Interviewer: The target is an EAL domain-containing protein from Roseobacteraceae, possibly just one domain of it.

Target sequence: MEGYELLHENSYDYCLCNTLRVEVSQAEEALGAILYAISRNPSGFKVVVEPNIYLAKISERPQEGLPLFRIFFRLHEEKKRVDLLYVDHG

Starting nanobody, numbered sequentially along the chain: EVQLVESGGGLVQTGGSLRLSCTASGSISNFLIIGWYRQVPGTQYELVAGIFIDDSTTYEDSVKGRFTISRDNAKNTLYLQMNSLKPEDTGMYYCAGKLITSGEASWGQGTQVTVSS

Predicted complex (target, then binder):
């Protein structure tokens, strides 16, 4: 089964400022896991703007030092591609 | 391209209230996130409050319970109700958002909020 290619939009730099506020190694592992899940089954996430804008959220886990993650993405089903629009961690 | 214009800043005493407005030249529903950022001189910009395209909100911890962000899509206007203001809330407040179509950020010119002791 082929996965989806993940691409970052040009404005992704805004999200870098938010990313620097988190413990890098644990945040990167959690982010990697959700990005992998998006690449495998993006249409399994919640549609927030019809027809193709989705939201993936990972609940906060304070005991493990992991913040809430919120990822908005656009799905291009015909191209097997996902455009990552915004990522946030709190 | 969408232009954002802020208003409602000013000088207020500690404990007072202000309501900031931000009017967009286009549809305010075209933003993935739109919100208010502030800069205290000598510091980085920080997100004070934001509304995402799915109507969920986020607030900086220091303003939770005191500030309320809202929007009126019919008027293309974003609001920030600021209550129980403190001197540390002093700063330049910017309306800014990320357009879902282009991914480009739009920023207003800023409005000054000054909270006196």
């Amino acid at each position: 089964m082929e996965g989806y290619e993940l691409l970052h939009e040009n404005s992704y730099d805004y999200c870098l400022c938010n990313t620097l506020r988190v413990e890098v190694s644990q945040a990167e592992e959690a982010l990697g896991a959700i990005l992998y899940a998006i690449s495998r089954n993006p249409s399994g996430f919640k549609v927030v703007v019809e027809p193709n804008i989705y939201l993936a959220k990972i609940s906060e886990r304070p005991q493990e030092g992991l913040p809430l993650f919120r990822i908005f993405f656009r799905l291009h089903e015909e191209k097997k591609r996902v455009d990552l629009l915004y990522v946030d961690h709190g | 391209e969408v232009q954002l214009v802020e208003s409602g800043g000013g000088l207020v005493q500690t404990g007072g209230s202000l309501r900031l407005s931000c009017t967009a030249s286009g549809s305010i529903s075209n933003f993935l996130i739109i919100g208010w950022y502030r800069q205290v001189p000598g510091t980085q910009y920080e997100l004070v409050a934001g509304i995402f395209i799915d109507d969920s909100t986020t607030y900086e911890d220091s303003v939770k319970g005191r500030f309320t962000i809202s929007r009126d899509n019919a008027k293309n206007t974003l609001y920030l109700q600021m209550n129980s203001l403190k001197p540390e809330d002093t700063g330049m407040y910017y309306c800014a958002g990320k357009l879902i179509t282009s991914g480009e950020a739009s920023w207003g010119q800023g409005t000054q909020v000054t909270v006196s002791s």

Designer: All structures here are computed, not measured, and every change in binding is a model's prediction about that variant's interface.

Interviewer: The first round changes the binder's glycine 103 to proline, in CDR3. What happens?

Designer: It is predicted to bind better and becomes the reference. Gly103 only grazes the target's Glu9 and Ser11. Proline rests against Glu9 and makes backbone hydrogen bonds with Asn10 and Ser11, while the binder's Glu104 gains a hydrogen bond to Asn10. The binder's Asp54 loses contact with target Val48, and its Lys98 loses a hydrogen bond to Ser11. Proline's ring may hold the loop in shape for backbone pairing.

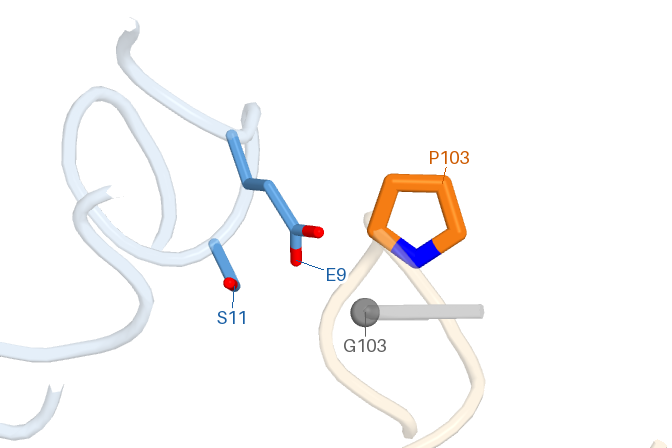
Glycine 103 to proline near target Glu9 and Ser11, with the old side chain gray, the new one orange and target residues blue. Throughout, dashed lines are the polar contacts of just the one model drawn; the text goes by what most predictions agree on, which may be fewer bonds.

Interviewer: What about phenylalanine 52 to methionine and aspartate 54 to glutamate in CDR2, with lysine 98 to aspartate in CDR3?

Designer: The combination is predicted to bind far worse, so it is dropped. In the reference, Phe52 lies against the target's Arg70 and Phe72, Asp54 has no steady partner, and Lys98 forms a salt bridge with target Glu9. The variant has no reliable placement. Aspartate might repel Glu9, but the replacements cannot be judged separately.

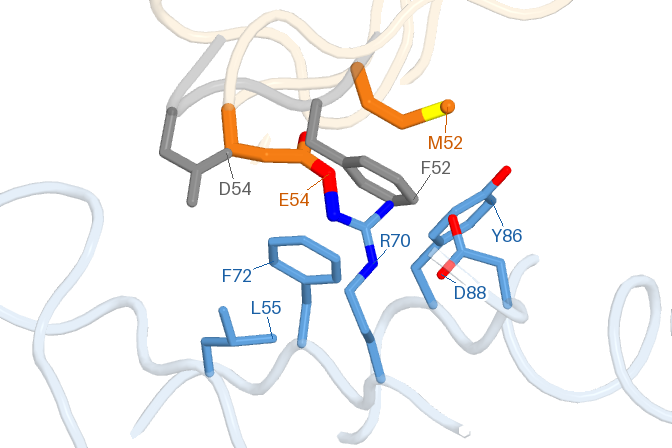
Phenylalanine 52 to methionine and aspartate 54 to glutamate, with target Arg70, Phe72 and Tyr86.

Interviewer: And lysine 98 to leucine alone?

Designer: That is predicted to weaken binding greatly. Besides pairing with Glu9, lysine touches the target's Ser11 and Leu85. Leucine offers hydrocarbon without charge, and no convincing complex emerges, which suggests the salt bridge matters.

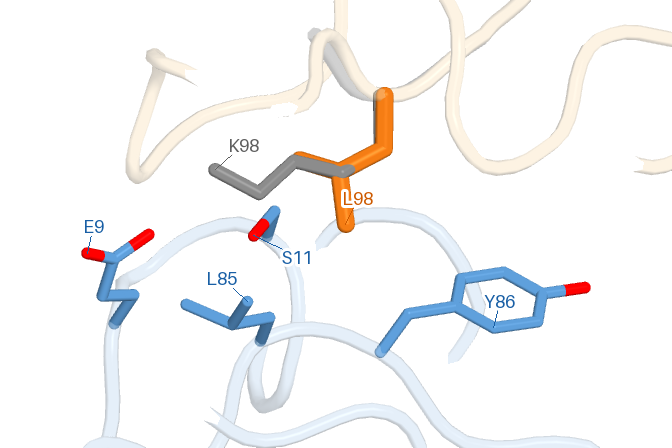
Lysine 98 to leucine, overlaid on the reference pose, near target Glu9, Ser11 and Leu85.

Interviewer: How does phenylalanine 52 to glutamate fare?

Designer: It is predicted to bind much worse, and its position on the target becomes uncertain. Glutamate could in principle pair with target Arg70, but it probably makes a poor substitute for a nonpolar ring against Phe72.

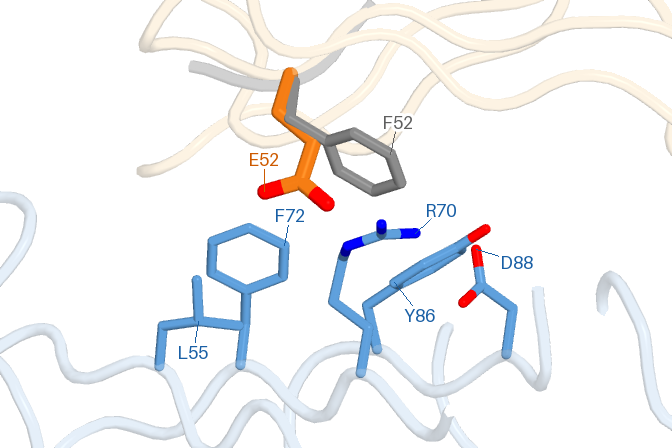
Phenylalanine 52 to glutamate, overlaid on the reference pose, near target Arg70 and Phe72.

Interviewer: What does lysine 98 to serine do?

Designer: It is predicted to weaken binding sharply, with no dependable binding mode, so lysine stays. Serine is polar but short and neutral. Taken with leucine, this suggests the site needs a positive charge that reaches target Glu9.

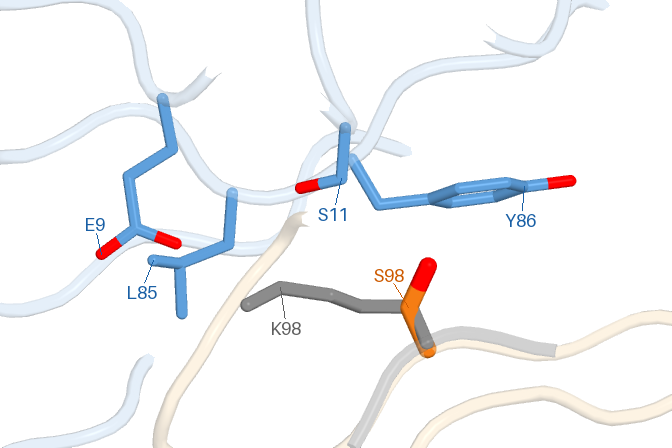
Lysine 98 to serine, overlaid on the reference pose, near target Glu9, Ser11 and Leu85.

Interviewer: Next come isoleucine 100 to threonine and proline 103 to serine, both in CDR3.

Designer: The pair is predicted to bind far worse. In the reference, Ile100 touches the target's Ile53 and hydrogen bonds through its backbone to Arg74, while Pro103 pairs with Asn10 and Ser11. The variant cannot be placed with confidence. Lost nonpolar surface, a looser loop or both could be responsible.

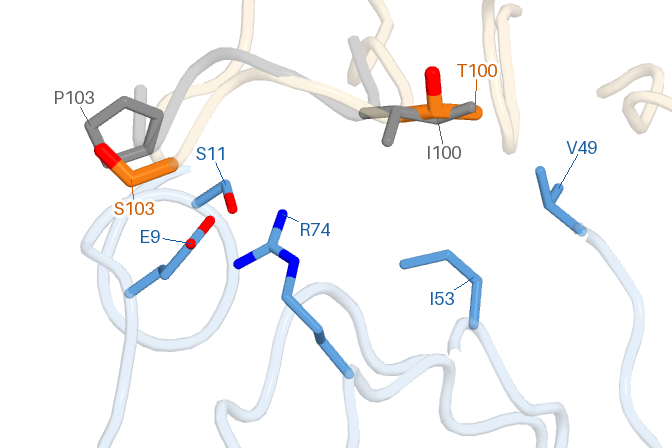
Isoleucine 100 to threonine and proline 103 to serine, overlaid on the reference pose, near target Glu9, Ser11, Ile53 and Arg74.

Interviewer: In CDR1, what comes of leucine 32 to tyrosine?

Designer: It is predicted to weaken binding severely. Leu32 nestles against the target's Phe72 and Leu85, and with tyrosine the model finds no settled arrangement. Either the larger ring or its hydroxyl may be unwelcome on that nonpolar patch.

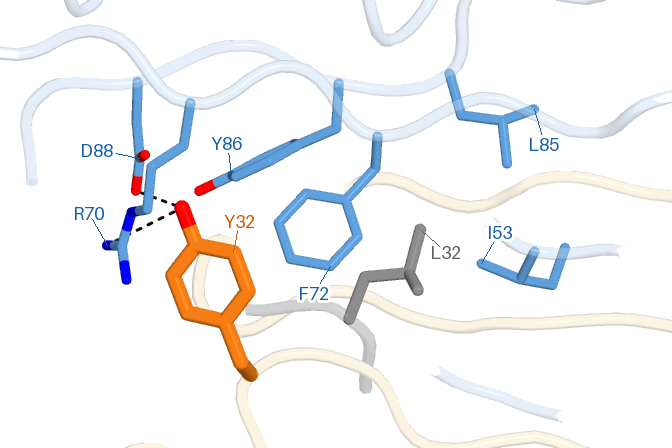
Leucine 32 to tyrosine, with target Phe72, Leu85 and Tyr86.

Interviewer: And leucine 32 to phenylalanine?

Designer: That too is predicted to bind far worse, again without a trustworthy placement, so leucine remains. Phenylalanine has no hydroxyl, which points to ring size or shape as the difficulty beside target Phe72 and Leu85.

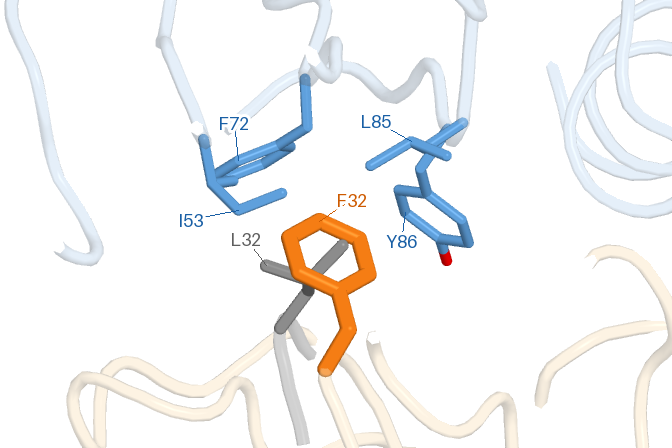
Leucine 32 to phenylalanine, with target Ile53, Phe72 and Leu85.

Interviewer: What about threonine 58 to aspartate in CDR2, with isoleucine 100 to leucine?

Designer: Together they are predicted to strengthen binding, and both enter the reference. Thr58 only skims the target's Arg70 and Gly90, whereas aspartate forms a salt bridge with Arg70 and lies against Gly90. Leu100 keeps isoleucine's contacts with target Ile53 and Arg74. The new charge pair is a plausible cause, though neither replacement is tried alone.

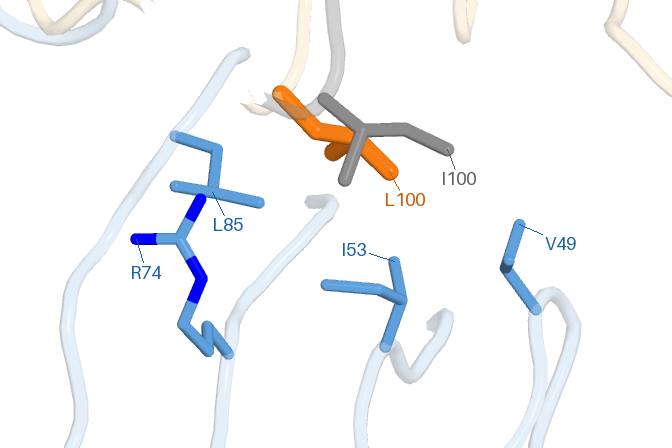
Isoleucine 100 to leucine, with target Val49, Ile53 and Arg74.

Interviewer: How does phenylalanine 52 to tyrosine turn out?

Designer: It is predicted to bind worse and is not kept. Phenylalanine here touches the target's Val48 and Phe72. Tyrosine keeps Phe72, trades Val48 for Arg70, and hydrogen bonds to Arg70 and Asp88. Those gains do not explain the decline; perhaps the bonds fail to repay the cost of stripping water from polar groups.

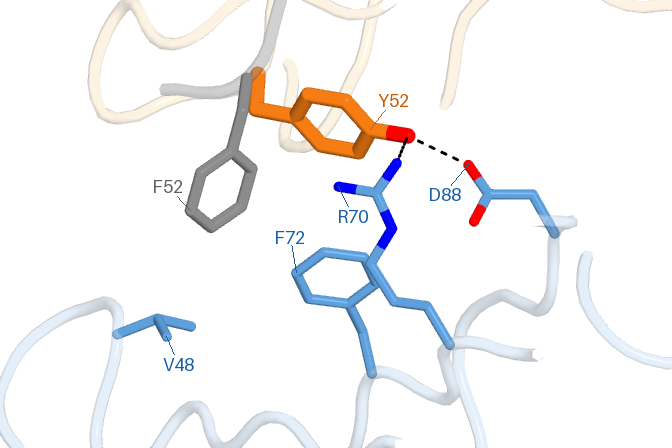
Phenylalanine 52 to tyrosine, with target Val48, Arg70, Phe72 and Asp88.

Interviewer: The next round takes alanine 105 to leucine, in CDR3.

Designer: This is predicted to bind better, and it joins the reference. Alanine reaches only the target's Ser11. Leucine extends to Tyr14 and Cys15 on the same helix, probably burying nonpolar surface that a methyl group leaves uncovered.

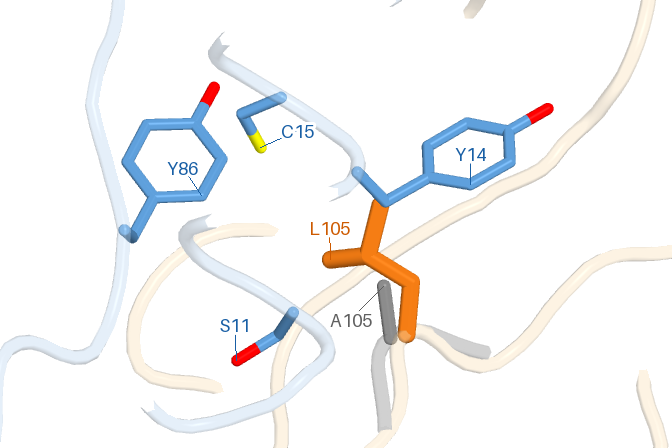
Alanine 105 to leucine, with target Ser11, Tyr14 and Cys15.

Interviewer: And from there, leucine 105 to valine?

Designer: Valine is predicted to weaken binding, so leucine stays. It keeps target Ser11 but loses Tyr14 and Cys15, although the binder's Lys98 gains contact with target Tyr86. Like alanine, valine seems too short for this site.

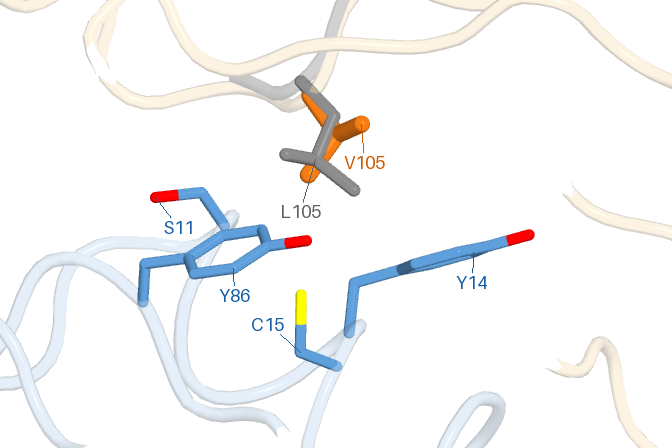
Leucine 105 to valine, with target Ser11, Tyr14, Cys15 and Tyr86.

Interviewer: What happens with leucine 32 to tyrosine plus isoleucine 33 to threonine, in CDR1?

Designer: The variant is predicted to bind much worse and has no well-defined position. In the reference, Leu32 meets target Phe72 and Ile33 meets target Tyr86. Tyrosine alone carries a heavy penalty in an earlier round, so this says little about threonine.

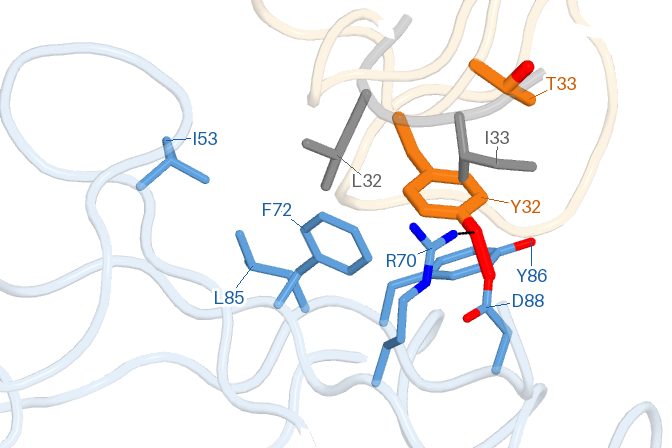
Leucine 32 to tyrosine and isoleucine 33 to threonine, with target Phe72, Leu85 and Tyr86.

Interviewer: What about glutamate 104 to tyrosine, in CDR3?

Designer: It is predicted to strengthen binding and is carried forward. Glutamate touches and hydrogen bonds to the target's Asn10, while tyrosine simply lies against it. The contacts alone don't explain the gain. A broader surface may help, as may removing a negative charge near target Glu9.

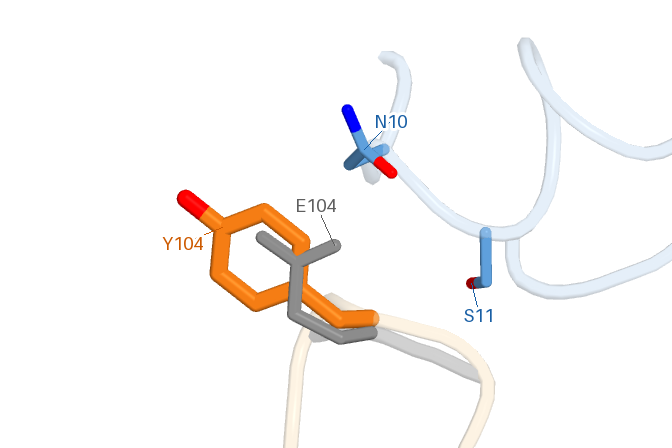
Glutamate 104 to tyrosine, with target Asn10 and Ser11.

Interviewer: Now isoleucine 33 to valine, phenylalanine 52 to isoleucine and the binder's isoleucine 53 to valine, together?

Designer: They are predicted to bind better, giving a new reference. Val33 keeps the target's Tyr86, Val53 keeps Val49, and Ile52 keeps Phe72 while releasing Arg70. Elsewhere, the binder's Leu32 gains target Ile53, framework Leu47 gains Asp88, and Asp58 regains Gly90. Smaller nonpolar side chains may let the surfaces settle closer, but no single replacement can take the credit.

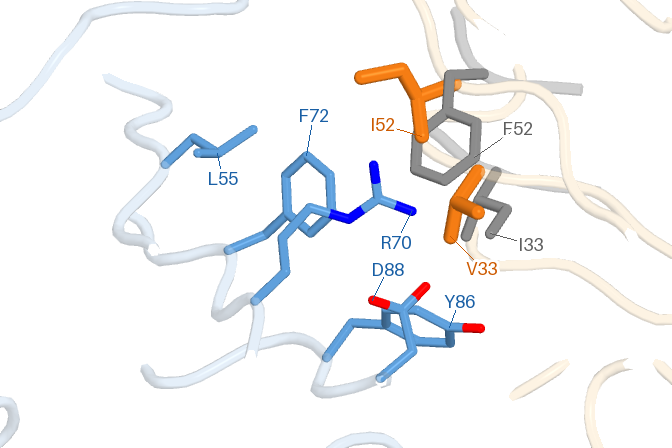
Phenylalanine 52 to isoleucine and isoleucine 33 to valine, with target Arg70, Phe72 and Tyr86.

Interviewer: How does leucine 32 to histidine do?

Designer: It is predicted to weaken binding greatly. Leucine now sits against the target's Ile53 and Phe72, and histidine leaves the docking unresolved. As with tyrosine and phenylalanine, a flat ring seems ill suited here, and histidine adds polarity too.

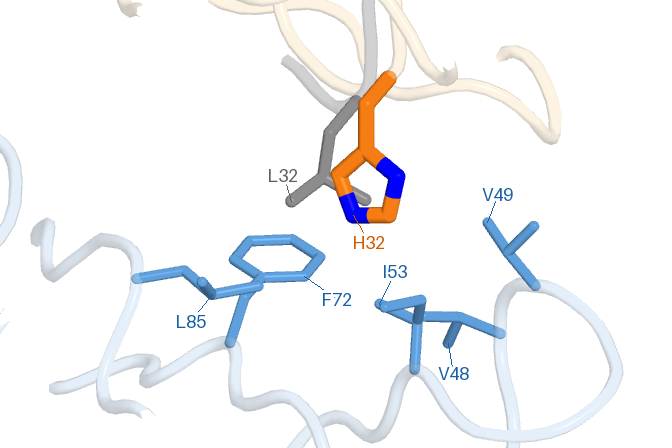
Leucine 32 to histidine, overlaid on the reference pose, near target Ile53, Phe72 and Leu85.

Interviewer: What about isoleucine 52 to phenylalanine with tyrosine 104 to glutamate?

Designer: That pair is predicted to bind far worse and is discarded. Phe52 adds target Arg70 to its Phe72 contact, and Glu104 recovers its hydrogen bond to Asn10. However, the binder's Leu32 loses target Ile53 and Asp58 loses Gly90. The bulkier ring may hold the surfaces apart, but glutamate is already the less favored choice at 104, so the blame cannot be divided.

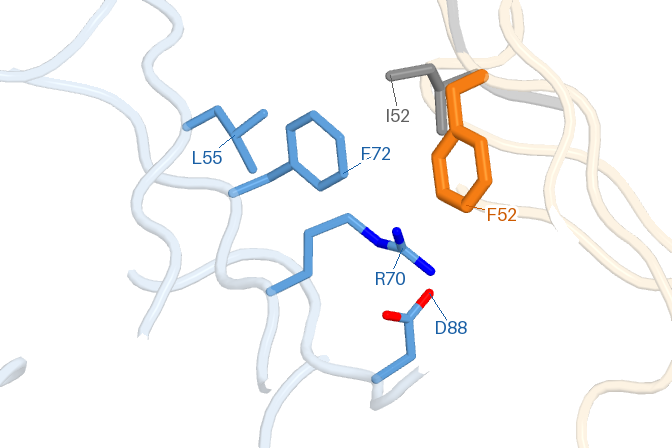
Isoleucine 52 to phenylalanine, with target Arg70, Phe72 and Asp88.

Interviewer: And proline 103 to glycine, tyrosine 104 to glutamate and leucine 105 to serine?

Designer: These are predicted to weaken binding drastically, leaving no credible complex. In the reference, this stretch covers the target's Glu9, Asn10, Ser11, Tyr14, Cys15 and Tyr86. Giving up proline's rigidity and the neighboring large side chains together probably undermines that whole patch.

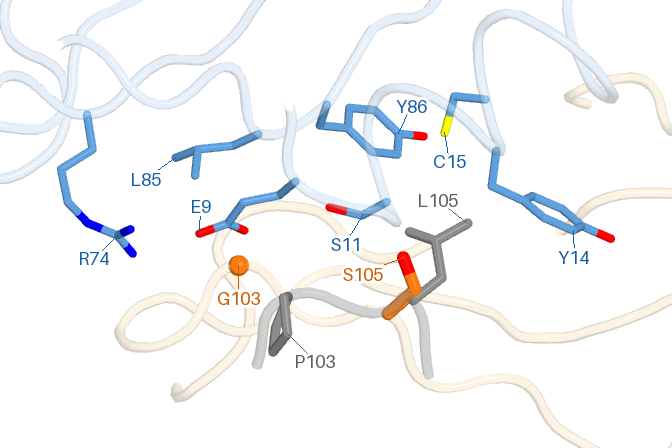
Leucine 105 to serine and proline 103 to glycine, overlaid on the reference pose, near target Glu9, Ser11, Tyr14 and Cys15.

Interviewer: What does leucine 32 to alanine do?

Designer: It is predicted to bind worse, so the reference stands. Alanine loses target Ile53 and only brushes Phe72, although the binder's Val53 picks up target Val48 and Leu100 picks up Val49. Underfilling this site appears less damaging than putting a ring in it.

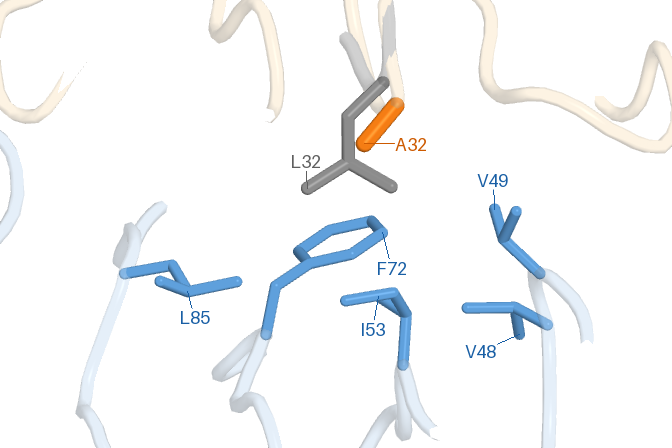
Leucine 32 to alanine, with target Val48, Val49, Ile53 and Phe72.

Interviewer: Which design comes out best overall?

Designer: The reference from round fifteen, which is predicted to bind far better than the start, with a confidently modelled interface. It carries Val33, Ile52, Val53, Asp58, Leu100, Pro103, Tyr104 and Leu105.

Its sequence is: EVQLVESGGGLVQTGGSLRLSCTASGSISNFLVIGWYRQVPGTQYELVAGIIVDDSTDYEDSVKGRFTISRDNAKNTLYLQMNSLKPEDTGMYYCAGKLLTSPYLSWGQGTQVTVSS

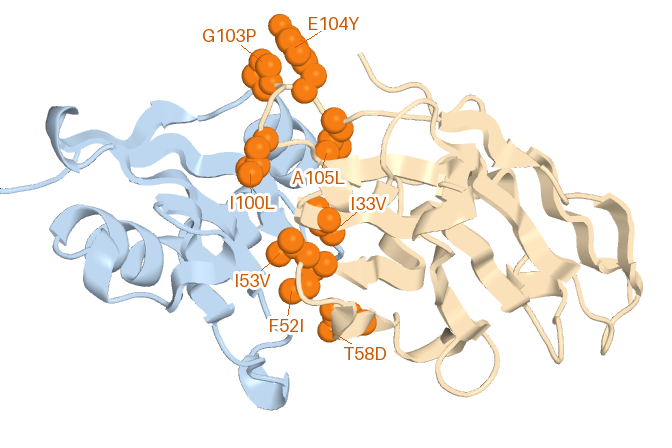
The final complex, with the target pale blue, the binder pale orange and side chains that differ from the start as orange spheres.

Interviewer: So what does this target want from a binder?

Designer: On the target's strands, the predictions favor compact nonpolar side chains: Leu32 against target Ile53 and Phe72, Val33 on Tyr86, Ile52 on Phe72, Val53 on Val49, and Leu100 on target Ile53. They favor complementary charges too, with Lys98 facing target Glu9 and Asp58 facing Arg70. Positions 33, 53, 58 and 100 change only alongside others, so those preferences are less certain.

At the target's helix, they favor Pro103 for backbone pairing with Asn10 and Ser11, Tyr104 against Asn10, and Leu105 reaching Tyr14 and Cys15. The binder's framework residues Tyr37, Gln44, Tyr45, Leu47 and Trp107 also contact the target, but are never varied.

The predictions argue against aromatic rings or alanine at 32, glutamate or tyrosine at 52, losing the positive charge at 98, glutamate at 104 and short side chains at 105. Close nonpolar fit appears to count for more here than extra side-chain hydrogen bonds.